# Shaping a nanobody around a cyanobacterial protein

A phenylalanine is the only aromatic residue in this site, a stretch of helices and loops that mixes greasy side chains with serines and acids. The target is molybdopterin-guanine dinucleotide biosynthesis protein A from Cyanophyceae, possibly just one domain of it, and the binder is a nanobody. Every structure and binding change here is computed, not measured.

Target: MLKDIIQVIPKENYKLYLNFEDNCEGVVDISQLVEFSGIFAPLQDLNYFQTVKVNPEWGTIYWSNGADLDSDVLYSVVISSSLDQ

Starting nanobody: QVQLQESGGGLVQAGGSLRLSCAASGTSITIILSGWYRQAPGKERELVASIFNDGKTNYADSVKGRFTISRDNAKNTVYLQMNSLKPEDTAVYYCAVAARDRDSGRAYGLYWGQGTQVTVSS

Predicted structure:
Amino acid sequence: MLKDIIQVIPKENYKLYLNFEDNCEGVVDISQLVEFSGIFAPLQDLNYFQTVKVNPEWGTIYWSNGADLDSDVLYSVVISSSLDQ
Amino acid sequence: QVQLQESGGGLVQAGGSLRLSCAASGTSITIILSGWYRQAPGKERELVASIFNDGKTNYADSVKGRFTISRDNAKNTVYLQMNSLKPEDTAVYYCAVAARDRDSGRAYGLYWGQGTQVTVSS
């Protein structure tokens, strides 16, 4: 069930396009998923939010301050959102 | 630490019904997405049904109209009502939740139950 993230593209507002190693793809609204507090508080700044990168060693996405989101959480959201449509 | 306990599996004849339950325990968690997955022998685990914290539900095409996911927030329990069961529904069923755990070093995680066997005989 673990699928690595292979591509992240920032979209409008707090949305991210994600592509996984099995070619599953989708758009996730991070503001609906993540509370912008603690290590995630800087993500409220859209210019900083858009600096997100893929970590190819771990298959996660991350920001330079150390905030990261695991592929299993994001994959579960993407596949859940794609059901029924 | 989040712990999930599934129950309600068993042996049932085709056309029958089962109700699965998944109780989440943990004091510092907020569940944002709950789901039921299944894994048949020799196949990959697949998502069957999910429910978001706002109540939005989603179903795999293979179970639409037969399965219903629901949640009791007071009990931190998610249910899967399975009707009109077919032999093809035979699998180990897993509960999973995406949750914030304020006590862990990771802010968000995906947690799994141990699984419950559902066997549908013809």

Numbering runs sequentially along each chain, without an antibody scheme. The nanobody's CDR3 loop lies against target Glu35 and Phe40, while CDR1, CDR2 and the framework meet the helix carrying target Ser76, Val77 and Ser80. Each variant alters the baseline, the best nanobody so far.

## Arginine 100 to histidine

Does this change leave predicted affinity intact? Yes, it stays about level. Arg100 in CDR3 forms a salt bridge with target Glu35 and a hydrogen bond to Ser37, while the shorter histidine finds no lasting partner. Those bonds appear dispensable, but with nothing gained, arginine stays.

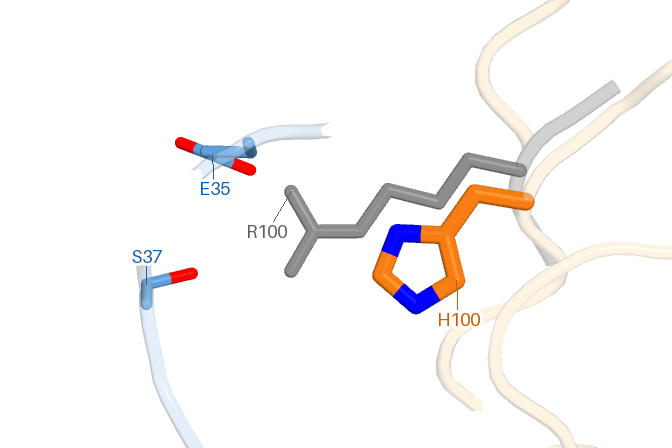
Arginine 100 to histidine near target Glu35 and Ser37, with the old side chain gray, the new one orange and target residues blue. These views use one predicted model apiece and draw its polar contacts as dashes; only those that persist from model to model count as bonds in the text.

## Leucine 110 to lysine

What does this do to predicted affinity? It lowers it sharply. Leu110 in CDR3 rests against target Asp72 and Ser76, and with lysine the nanobody cannot be placed reliably. Despite the nearby acid, the spot seems to need nonpolar packing.

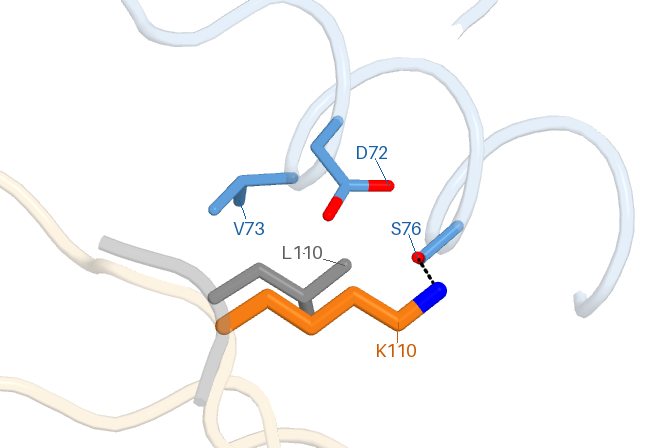
Leucine 110 to lysine beside target Asp72, Val73 and Ser76.

## Arginine 106 to proline

Is modelled binding unchanged? No, it goes up. This CDR3 position trades a salt bridge with target Asp70 for packing against Glu35 and Phe40, plus a backbone-to-backbone hydrogen bond with Glu35. Binder Tyr108 loses its own bond to that backbone, while CDR2 gains contacts with target Asp84. Proline may stiffen the loop in a useful shape, and it joins the baseline.

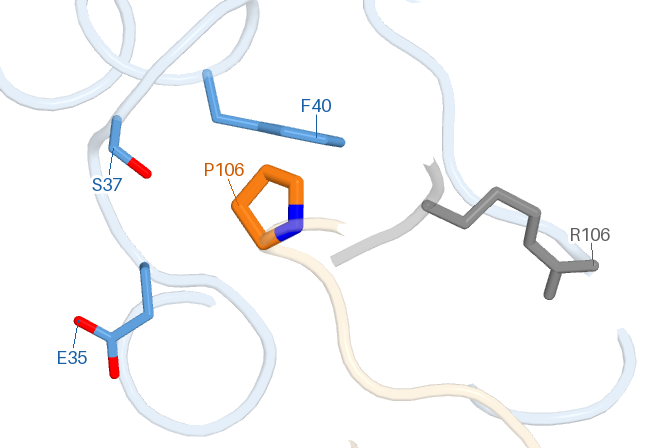
Arginine 106 to proline near target Glu35, Ser37 and Phe40, with the old binder overlaid on the new pose.

## Leucine 33 to phenylalanine

Does predicted affinity survive this CDR1 change? No, it drops. The binder's Leu33 nestles against target Ser76, Val77 and Ser80, but phenylalanine keeps only Ser76. Binder Tyr37 also shifts away from target Met1 and Ile79, suggesting that the ring is too bulky to sit flush.

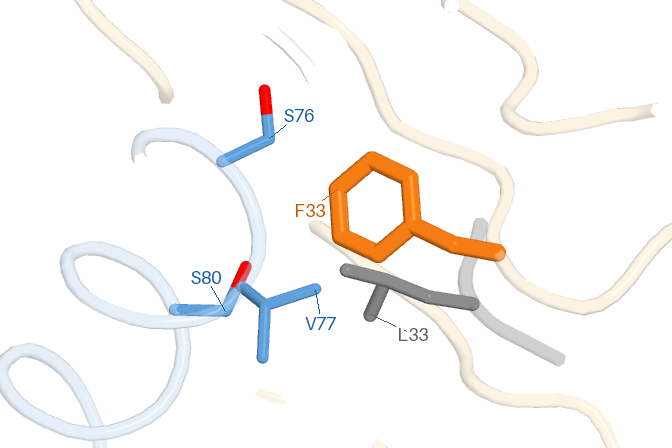
Leucine 33 to phenylalanine against target Ser76, Val77 and Ser80.

## Tyrosine 59 to tryptophan, alanine 98 to proline

What does this pair do to computed affinity? It cuts it steeply. Position 59 in CDR2 only grazes target Leu83 either way, while Pro98 in CDR3 extends alanine's light touch on Val73 to Ser76 and Val77. Binder Lys56 and Asn58 lose bonds to target Asp84. Proline could distort the loop's base, but neither change can be blamed alone.

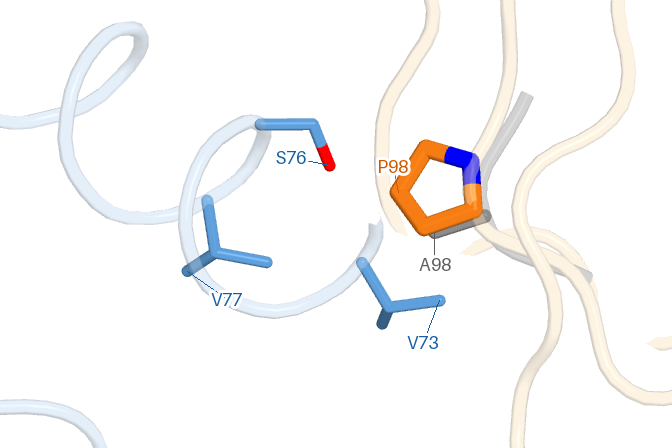
Alanine 98 to proline near target Val73, Ser76 and Val77.

## Isoleucine 32 to valine, alanine 107 to serine

Do these leave modelled binding unchanged? No, it goes down. Ile32 in CDR1 presses on target Leu33, which the shorter valine merely brushes. Ser107 keeps alanine's contact with target Phe40 but brings a polar hydroxyl to the ring. Either could cost something, as could the CDR2 contacts lost at target Asp84.

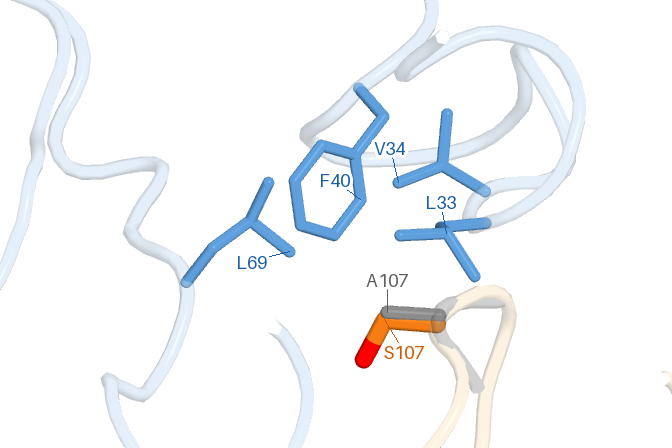
Alanine 107 to serine among target Leu33, Val34, Phe40 and Leu69.

## Serine 50 to arginine, tyrosine 59 to alanine

Is predicted affinity intact after these CDR2 changes? No, it falls heavily, and no dependable pose emerges. Ser50 sits against target Ser80, where a long, charged arginine plausibly has no room. Tyr59 only skims target Leu83, though losing its ring may also contribute.

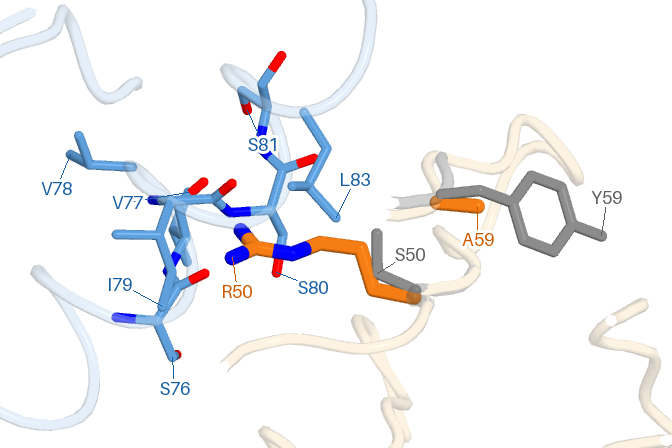
Serine 50 to arginine and tyrosine 59 to alanine, overlaid on the earlier pose along target Ser76 through Ser81 and Leu83.

## Tyrosine 59 to isoleucine, alanine 98 to valine

What happens to expected affinity? It rises, and both changes enter the baseline. Ile59 remains marginal at target Leu83, while Val98 lightly reaches target Leu33 and Ser76 as well as Val73. Valine may fill a small gap, but the contacts hardly explain the gain: binder Ile32 loosens from target Leu33, and Asn58 from target Asp84.

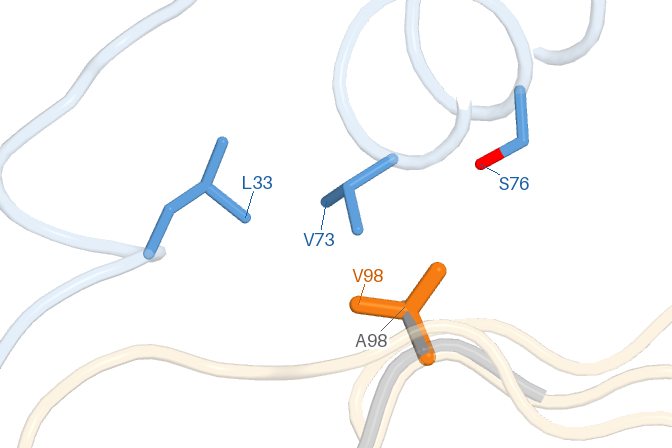
Alanine 98 to valine near target Leu33, Val73 and Ser76.

## Glycine 109 to methionine

Is computed binding unchanged? Yes, essentially. Both residues make only glancing contact with target Val73, so the added CDR3 side chain seems to find little to grip. Glycine stays.

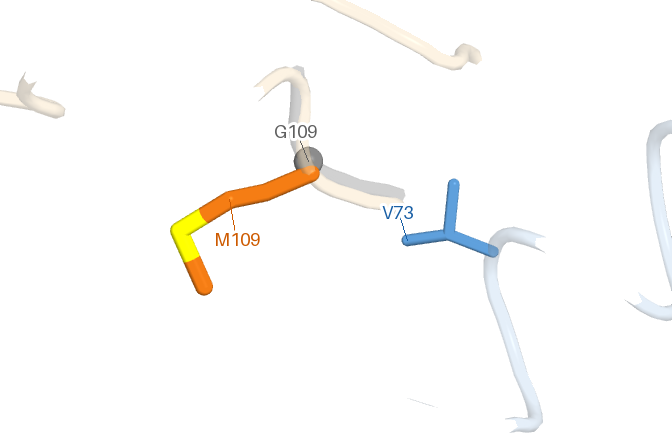
Glycine 109 to methionine beside target Val73.

## Tyrosine 108 to histidine

Does predicted affinity remain intact? Yes, it holds. Histidine gives up tyrosine's contact with target Gln32, but keeps the packing and backbone hydrogen bond with target Leu33 and adds a bond to that backbone. The smaller ring appears to be an even trade, and tyrosine remains.

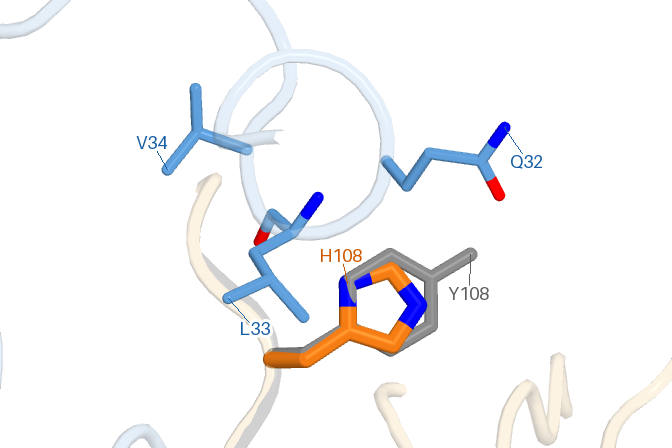
Tyrosine 108 to histidine near target Gln32, Leu33 and Val34.

## Isoleucine 32 to tyrosine

What does this do to modelled affinity? It raises it. Isoleucine now only brushes target Gln32 and Leu33, whereas tyrosine lies against both and reaches Val77. Its longer, flat side chain probably closes a gap between the two target helices. Tyr32 is carried forward.

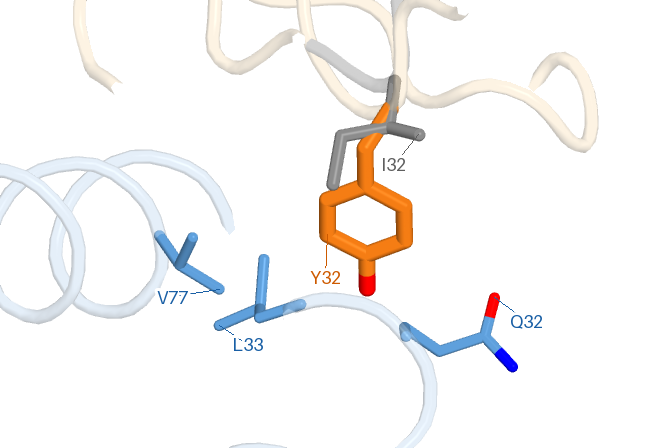
Isoleucine 32 to tyrosine against target Gln32, Leu33 and Val77.

## Alanine 107 to tryptophan, tyrosine 108 to leucine

Do these CDR3 changes leave predicted binding as it was? No, it drops a long way. Trp107 still meets target Phe40 and Leu108 still meets target Leu33, but the backbone hydrogen bond from 108 disappears. The large tryptophan may crowd the loop, though the two effects cannot be separated.

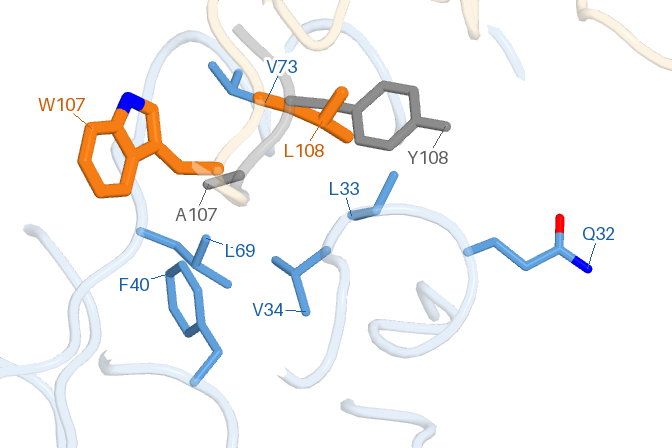
Alanine 107 to tryptophan and tyrosine 108 to leucine among target Gln32, Leu33, Val34, Phe40, Leu69 and Val73.

## Serine 50 to phenylalanine

Is expected affinity preserved? No, it declines. Phenylalanine still touches target Ser80 but loses serine's hydrogen bond to that backbone. Together with the arginine variant, this suggests a tight spot suited to a small, polar residue.

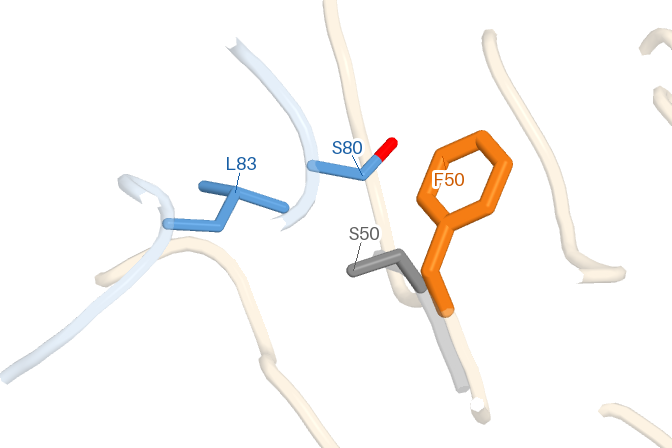
Serine 50 to phenylalanine near target Ser80 and Leu83.

## Isoleucine 59 to tyrosine

What does restoring tyrosine do to predicted affinity? Nothing meaningful. Isoleucine skims target Leu83 and Asp84, while Tyr59 bonds to Asp84 through its backbone. Ile59 stays, but the tie suggests that Val98 supplied the earlier paired gain.

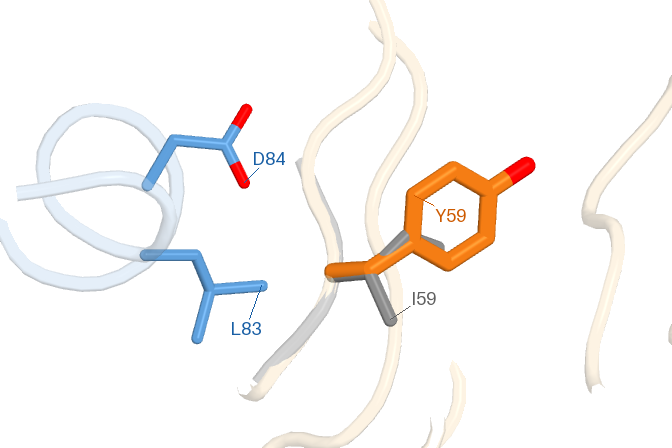
Isoleucine 59 to tyrosine beside target Leu83 and Asp84.

## Isoleucine 59 to tyrosine, tyrosine 108 to proline

Is modelled binding unchanged with both? Yes, roughly, so the baseline stands. Position 59 stays peripheral. Pro108 loses the backbone hydrogen bond to target Leu33 but keeps the packing and adds Leu69 and Val73, perhaps compensating. Binder Arg100 swaps its salt bridge with target Glu35 for contacts with target Leu33 and Val34.

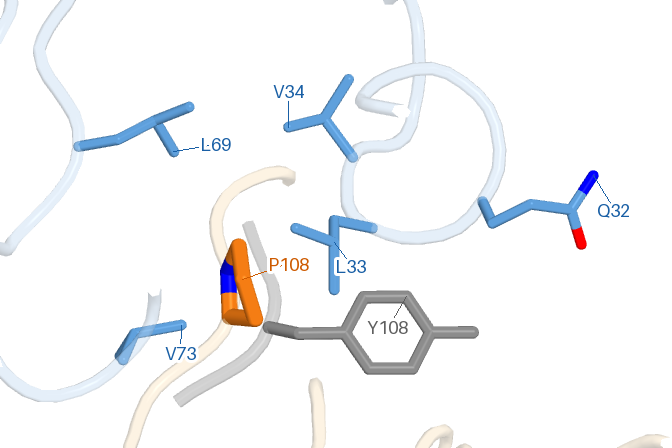
Tyrosine 108 to proline among target Gln32, Leu33, Val34, Leu69 and Val73.

## Tyrosine 32 to tryptophan

Does computed affinity stay intact? No, it drops. Tryptophan keeps tyrosine's contacts with target Gln32 and Leu33 but misses Val77. The wider ring apparently fits less well between the helices, so tyrosine stays.

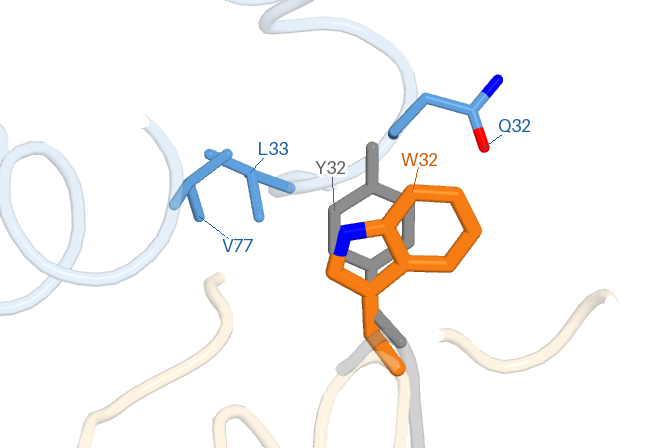
Tyrosine 32 to tryptophan near target Gln32, Leu33 and Val77.

## The resulting nanobody

The best design carries Tyr32, Ile59, Val98 and Pro106. Its interface is modelled with confidence, and it is predicted to bind far better than the starting nanobody.

Final sequence: QVQLQESGGGLVQAGGSLRLSCAASGTSITIYLSGWYRQAPGKERELVASIFNDGKTNIADSVKGRFTISRDNAKNTVYLQMNSLKPEDTAVYYCAVVARDRDSGPAYGLYWGQGTQVTVSS

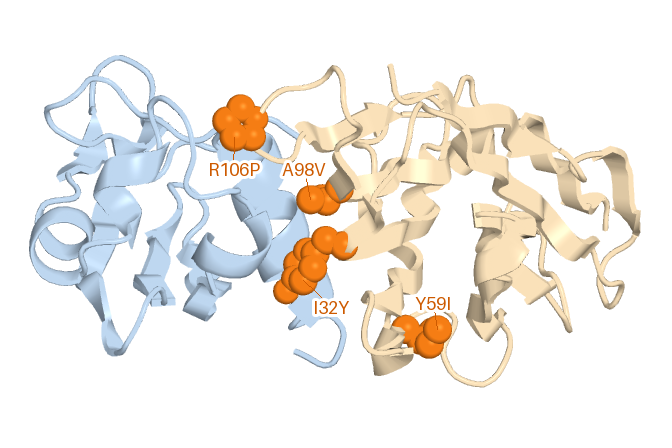
The final complex, with the target pale blue, the binder pale orange and the changed side chains as orange spheres.

## What this target wants

The predictions favor close fit over added charge. Along the target's Asp72 to Ser80 stretch, they prefer leucine at binder positions 33 and 110, serine at 50 and probably valine at 98. Tyrosine at binder position 32 spans target Gln32, Leu33 and Val77. Binder Tyr37, Leu47, Phe52, Asn58 and Trp112 complete this face, though none was varied.

Around target Glu35 and Phe40, the predictions favor proline at binder position 106 and, tentatively, alanine at 107. Position 108 covers target Leu33 with tyrosine, histidine or proline. Positions 100 and 109 tolerate the replacements tried, and 59 accepts isoleucine or tyrosine.

The changes to avoid are lysine at binder position 110, bulk at 33 or 50, and tryptophan at 32. Proline at 98 and tryptophan at 107 are also suspect, although each appears only alongside another change.